# A nanobody against a Luteibacter DUF4189 protein

The starting design is a nanobody whose three binding loops, CDR1, CDR2 and CDR3, meet a DUF4189 domain-containing protein from Luteibacter, possibly just one domain of it.

Target: MLASIGIAALITASCAWAQCATGVNTGGGNCVPPDASGMPGYQPAQGNVPPTPAPVWRDTWGAIVIDSATGGAGTVTDRDTKSDAIRDATRDCESHGATGCKVEMTYYNQCAAVAWGVGGHGIARGPDKAKAEDDAMLSCNESASQCKVVYSGCSLARRVQ

Starting design: EVQLVESGGGLVQTGDSLRLSCAASGSTFRIFIMAWFRQAPGKQRELVARVTSNGRTTYADFAKVRFTISRDTAKQTVYLQMSSLRPEDTAVYYCAVRVFFVDYWGQGTQVTVSS

Folding the sequences together gives this model.
């Protein structure tokens, strides 16, 4: 029985692990350098310029924190660590008076979005806001009605060399 | 899209009271925070008071004794009752609301307190 039950439970857990450690997640498990074609860091060929050293990139973390009972929320980007992002996004949520702030997602070196509807919500990560928003809406519509994007933002890798 | 309409401002004398109102419309989702800010000429905008959807209030120090914020959730309306008004309370008063991660601002209503 290759069956249905164990696979379904694992699918929901797997979505949280789509982040890239060193690059930008373009979906489907592919990670690319931030300077690849189609990314914000892309530079077209420069003619007779001498070779430059390989760039060095620093991870940046974002977090999204929501108090679903009150509608309170908080978010940050460009943090050095996952822990810093969680701490600062939670403080942002609490600074507005919410008391039930929960981490909805963390992400690094990519964009993220949250869609909210009646009866549920969806989250997604992606290489840009538009893709993250589209995927968040698809996720939201699987379980909810009247879904709308309520957040999108990016925490992209920073070139340090 | 959320729209905010302030009312209740005007010219009054020192010691008078005023009640500001702000009606919100167009929100599909629960409005988390409703708040009043003010901006006097040449000064930065500052919080006066805010109230969350679960009724928790926060006041600036200058407002804590003389002003009261309240909201009517059924009408999606927030009020600022201002008592014992002073000339330094002269400012444009702005309604603001927060829905999840987005802040919306009203156009402002002038309050002028004469000596």

Numbering is sequential along each chain, not an antibody scheme. The binder's F29, F100 and F101 rest on target strands, F32 spans target T70 to G72 and H96, and R98 hydrogen-bonds to that helical histidine. Every structure and binding outcome here is computed, not measured.

Each mutant is made from the best design so far, the incumbent, and compared with it. Replacements are always in the binder.

## Around target T70, H96 and W116

What follows from S53→N with D103→E? S53, in CDR2, hydrogen-bonds to the backbone of target T70; D103, in CDR3, has no stable contact.

Result: Predicted binding is improved, and this mutant becomes the incumbent. N53 keeps the bond and also packs against T70, while E103 stays free. Asparagine's longer reach may help, but neither replacement is tested alone.

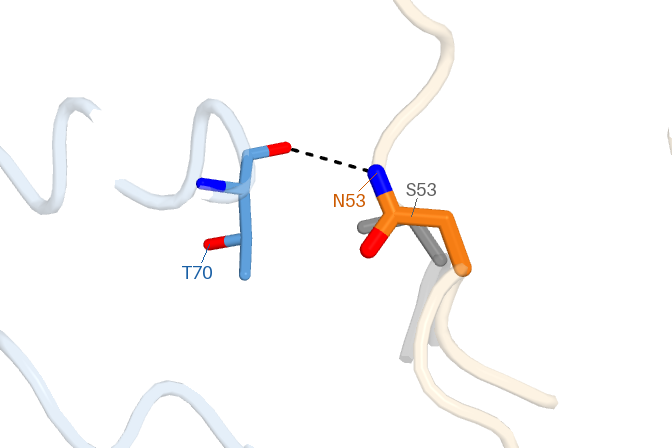
S53→N beside target T70, with the old side chain gray, the new one orange and the target blue. Only one of the repeated predictions is pictured each time, with dashes for its possible hydrogen bonds; some don't hold up in repeat predictions, and the text doesn't count them.

How do F32→E and I33→R fare together in CDR1? F32 lies against target T70, G71, G72, H96 and A98, and I33 against H96.

Result: The pair is predicted to be severely damaging, and the model cannot place the mutant reliably. Charged side chains probably substitute poorly for these nonpolar contacts.

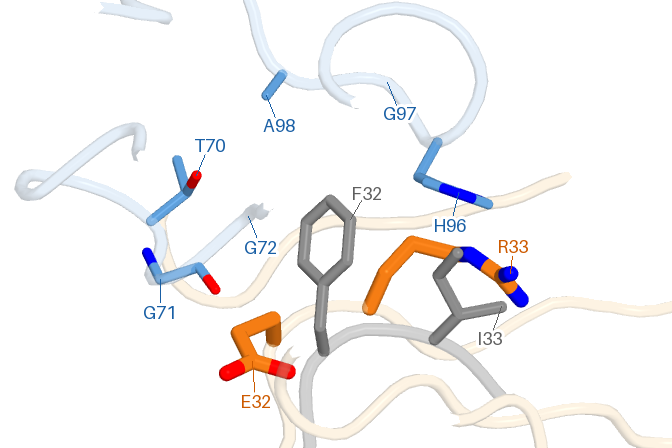
F32→E and I33→R near target T70 to G72 and H96 to A98.

What about F29→M with R56→K? F29, in CDR1, packs against target W116, K148 and V150. R56, in CDR2, touches target G97 and hydrogen-bonds to its backbone.

Result: Predicted binding is reduced, and the pose is uncertain. Methionine lacks the flat ring and lysine offers fewer hydrogen-bond donors; either could matter.

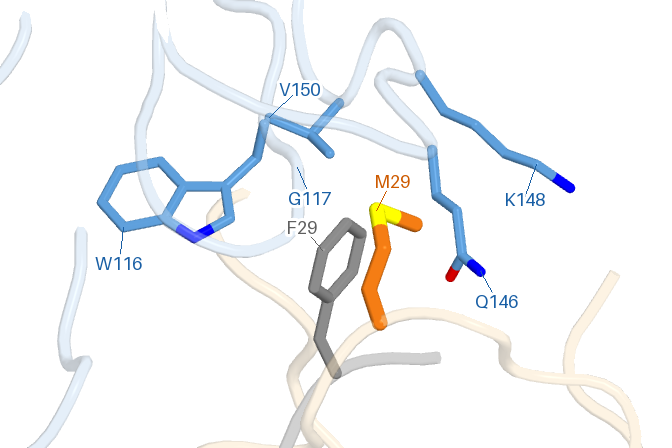
F29→M near target W116, K148 and V150.

What does F100→Y do in CDR3? F100 contacts target I66, G71, W116 and V150, with a backbone-to-backbone hydrogen bond to G71.

Result: The replacement is predicted to be harmful. Y100 gains a hydrogen bond to W116 but loses I66 and the G71 backbone bond. Binder F101 picks up target V114 and V150, while N53 stops packing on target T70. The added hydroxyl may shift a closely fitted ring.

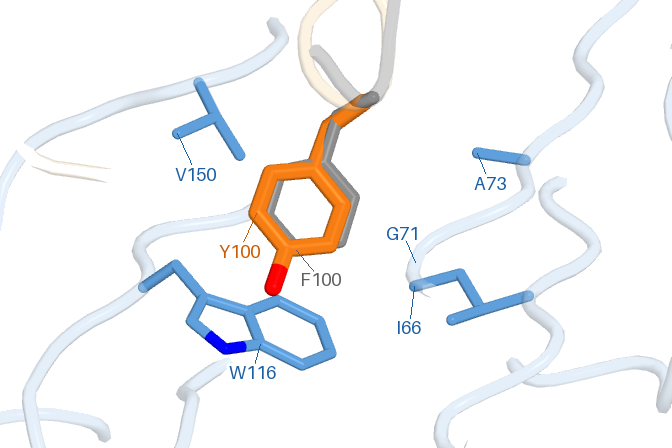
F100→Y among target I66, G71, W116 and V150.

How does CDR2 respond to R50→N with T52→D? R50 hydrogen-bonds to the backbone of target S95 and lies against H96; T52 grazes target H96 and G97.

Result: Predicted binding is reduced, with no dependable pose. Asparagine may be too short to reach the helix, or aspartate may sit badly near its backbone oxygens.

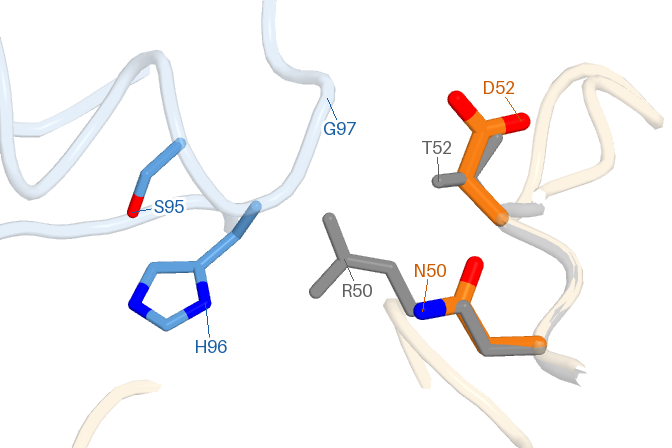
R50→N and T52→D overlaid on the incumbent's pose, near target S95, H96 and G97.

What happens with F29→V and R50→Y? F29 covers target W116, K148 and V150, while R50 engages target S95 and H96.

Result: This combination is predicted to be very harmful, leaving the binder's position unresolved. Valine offers less surface, and tyrosine may not reproduce arginine's bond; their effects cannot be separated.

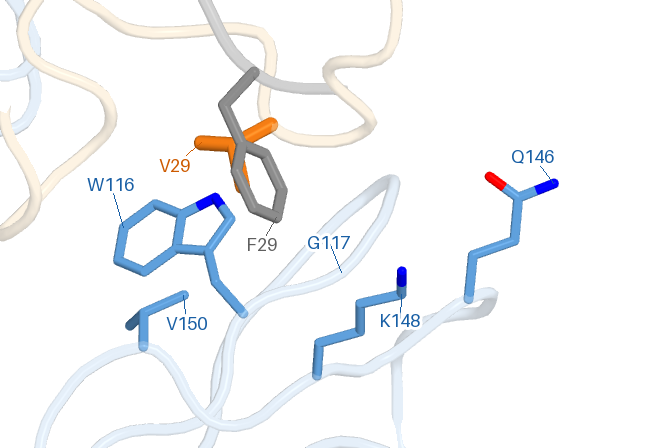
F29→V near target W116, K148 and V150.

## CDR3 and the target strands

What is the effect of V99→L? This CDR3 valine makes no lasting target contact.

Result: Predicted binding is reduced, and no trustworthy pose emerges. Contacts do not explain it, though branched valine may help shape the loop between binder R98 and F100.

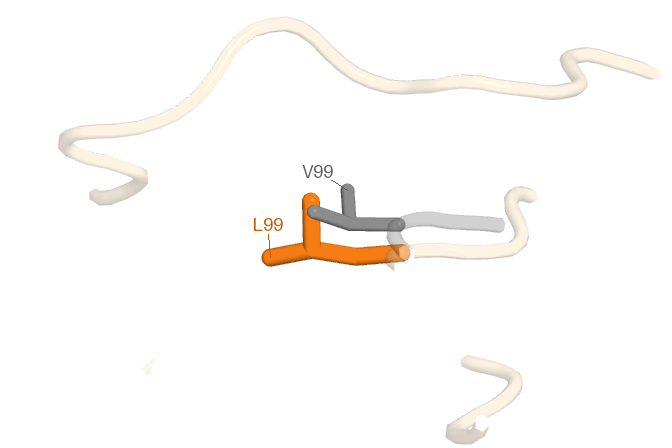
V99→L, with no target residue close enough to draw.

What comes of F100→Y with F101→D? F100 rests on target I66, G71, W116 and V150, and F101 on target I64, I66, A73, G74, T75 and Y151.

Result: Predicted binding is sharply reduced, without a reliable pose. Y100 alone is predicted to cost less, so a charge on the largely nonpolar patch under position 101 probably adds to the loss.

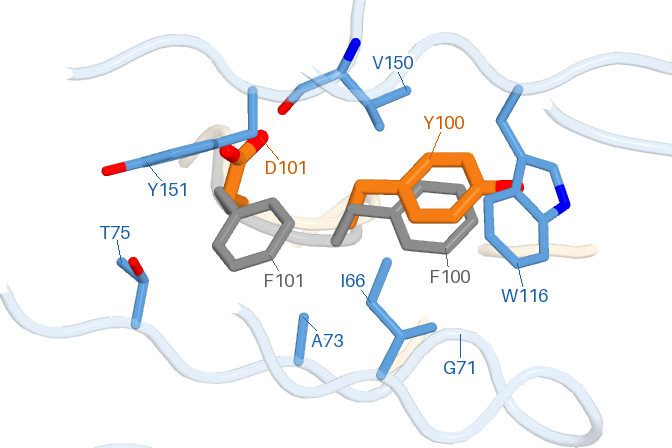
F100→Y and F101→D overlaid on the incumbent's pose, near target I66, W116, V150 and Y151.

How does F101→L fare? It puts a different hydrophobic residue where the ring meets target I64, I66, A73 to T75 and Y151.

Result: It is predicted to be highly damaging, and the model settles on no clear arrangement. Hydrophobicity alone seems insufficient: the patch probably needs a broad, flat side chain.

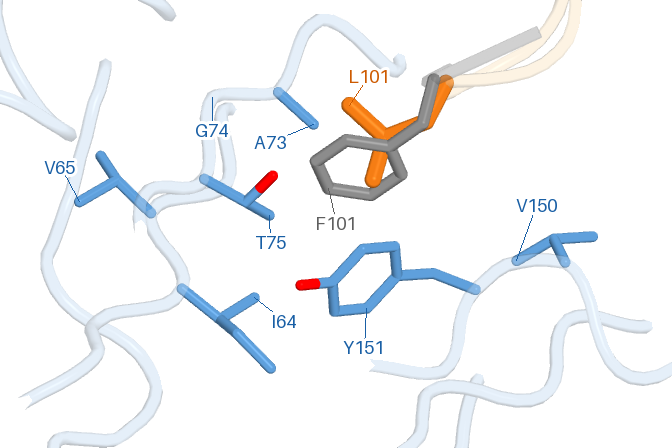
F101→L near target I64, A73 to T75 and Y151.

And F100→G? The phenylalanine here touches target I66, G71, W116 and V150.

Result: Predicted binding is greatly reduced, with the pose in doubt. Glycine removes the packing surface and may also loosen the backbone that bonds to G71.

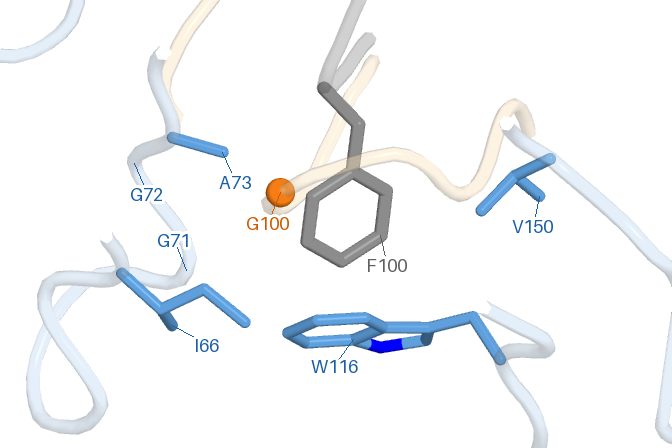
F100→G near target I66, G71, W116 and V150.

What about F100→L with F101→N? Together the two rings cover the target strands, including I64, I66, W116, V150 and Y151.

Result: The pair is predicted to be strongly harmful, and the mutant cannot be positioned with confidence. Smaller side chains, one of them polar, probably leave this surface poorly covered.

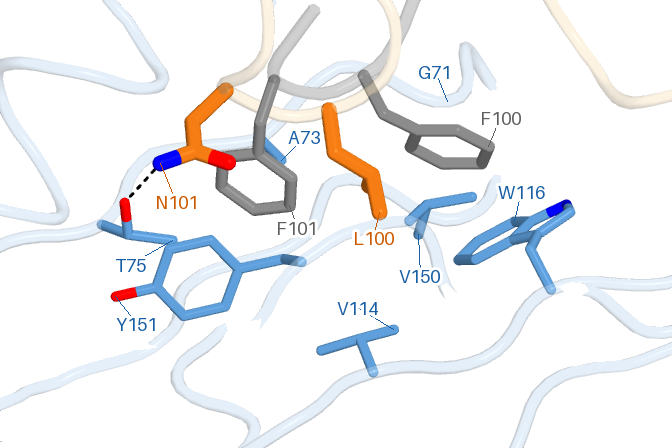
F100→L and F101→N near target A73, W116, V150 and Y151.

What does V102→S do? V102 follows the two CDR3 rings and has no persistent target contact.

Result: Predicted binding is greatly improved, making this mutant the incumbent. S102 has no steady contact either, so contacts give no explanation. A small polar residue may suit the loop's shape or solvent exposure.

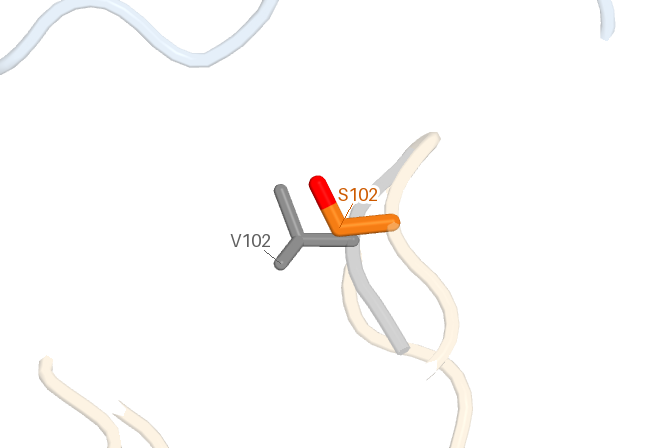
V102→S, with no target residue within drawing range.

## CDR1, CDR3 and the surface from H96 to K148

How do F32→Y and R98→N fare? F32 spans target T70 to G72, H96 and A98. R98, in CDR3, packs on target H96 and hydrogen-bonds to it and to the A73 backbone.

Result: Together they are predicted to be very damaging, and no convincing pose is found. Asparagine probably cannot bridge strand and helix, and the tyrosine hydroxyl may crowd the site.

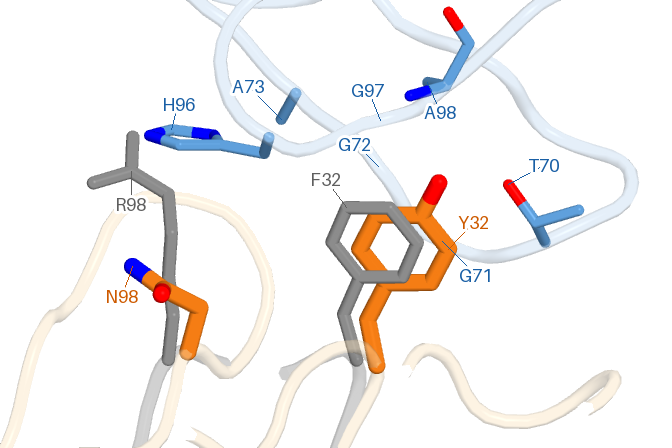
F32→Y and R98→N near target T70 to A73 and H96 to A98.

What follows from T28→Y with F29→N in CDR1? T28 packs against and hydrogen-bonds to target K148; F29 touches target W116, K148 and V150.

Result: Predicted binding is reduced. Neither new residue holds a contact, and binder F100 loses target I66. Binder S27 now bonds to K148, apparently too little to replace the lost packing.

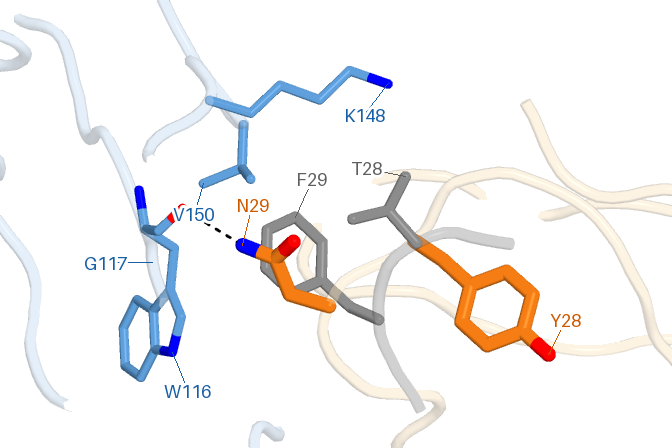
T28→Y and F29→N near target W116, K148 and V150.

What does V99→L do now that S102 is present? V99 still has no steady target contact.

Result: Here it is predicted to be highly damaging. L99 also stays off the target, but binder F29 trades target V150 for G117, and F100 loses target I66. Both leucine mutants fit an indirect effect on loop shape.

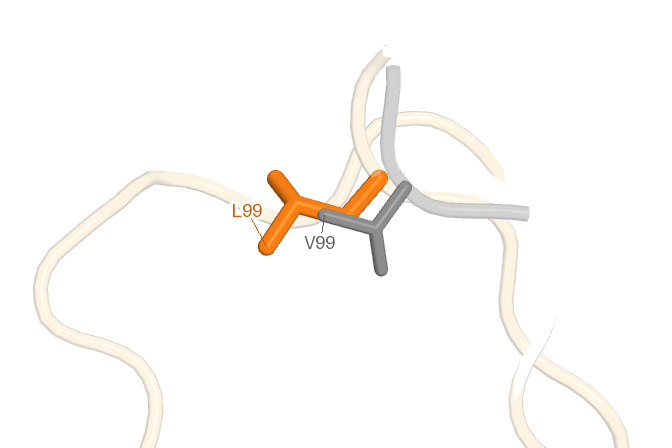
V99→L in the S102 background, with no target residue near enough to show.

What is the effect of I33→A? This CDR1 isoleucine packs against target H96.

Result: The replacement is predicted to be advantageous and joins the incumbent. A33 only brushes H96, binder T52 now packs on target G97, and F100 loses target I66. Less bulk may let CDR2 settle closer.

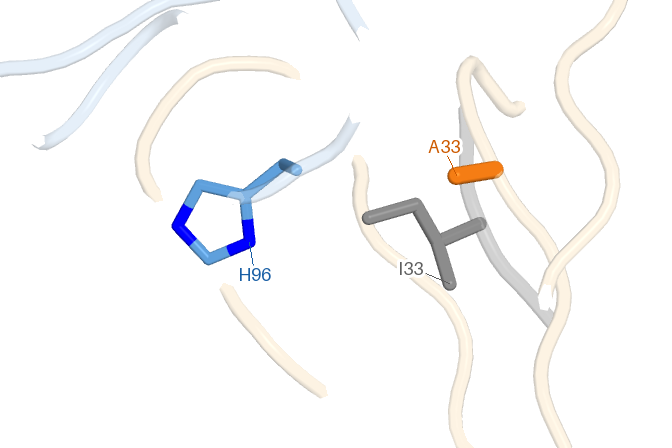
I33→A beside target H96.

What about F32→H with F101→W? F32 covers target T70 to G72 and H96 to A98; F101 covers target I64, I66, A73 to T75, V150 and Y151.

Result: Predicted binding is much reduced. W101 adds target V114 and hydrogen bonds to the V65 and G74 backbones, and binder F100 regains target I66. H32 bonds to the H96 backbone but stops packing on T70, H96 and G97, while binder T28 no longer packs on target K148. Lost CDR1 packing may outweigh the gains, although tryptophan could itself be costly.

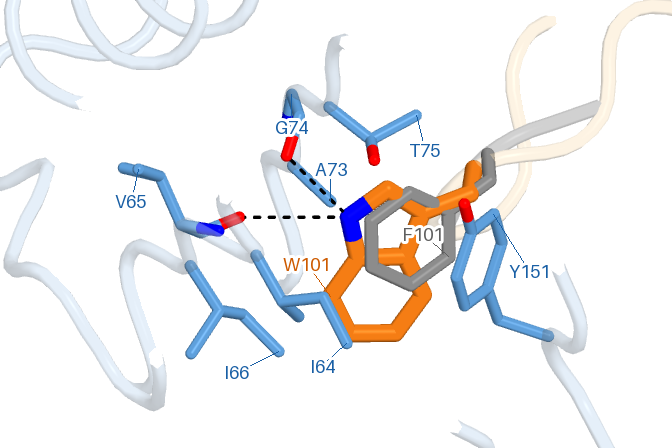
F101→W among target I64 to I66, A73 to T75 and Y151.

How does E103→H fare? This CDR3 glutamate only skims target H96.

Result: It is predicted to be harmful. H103 makes similarly faint contact, so the cause is unclear; losing a negative charge may matter.

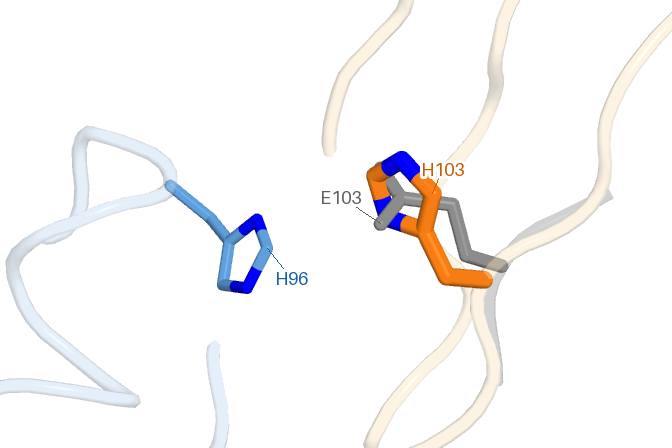
E103→H near target H96.

## What the target wants

The best design carries I33→A, S53→N, V102→S and D103→E, and its predicted binding is greatly improved over the start, with a confidently modelled interface.

Final design: EVQLVESGGGLVQTGDSLRLSCAASGSTFRIFAMAWFRQAPGKQRELVARVTNNGRTTYADFAKVRFTISRDTAKQTVYLQMSSLRPEDTAVYYCAVRVFFSEYWGQGTQVTVSS

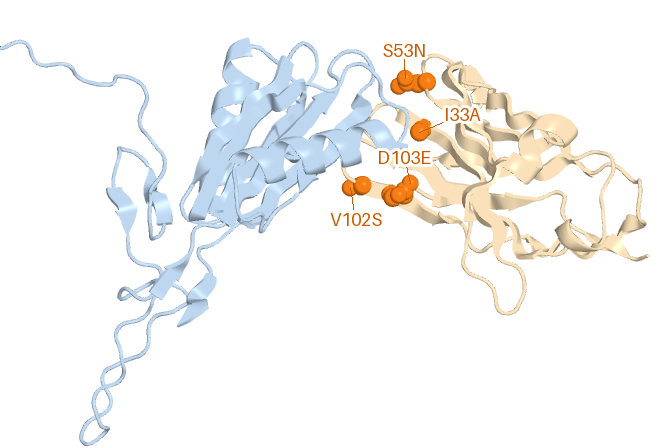
The final complex, target pale blue and binder pale orange, with side chains that differ from the start as orange spheres.

The predictions favor phenylalanine at binder positions 100 and 101, lying on the target strands around W116, V150, I64 and Y151. They also favor keeping F29 against target W116 and K148, and F32 across target T70 to G72 and H96, though these two are only replaced in pairs.

Polar contacts surround the rings. Binder R30 and N53 bond to the backbone at target T70, R50 to that of S95, and R98 links target A73 and H96 while forming a salt bridge with D92. These positions appear to suit hydrogen-bond donors, although none is tested alone.

At the margins, the predictions favor alanine at 33, valine at 99, serine at 102 and glutamate over histidine at 103. They argue against shrinking the rings, putting charges in their place, or assuming that an extra hydrogen bond repays lost packing.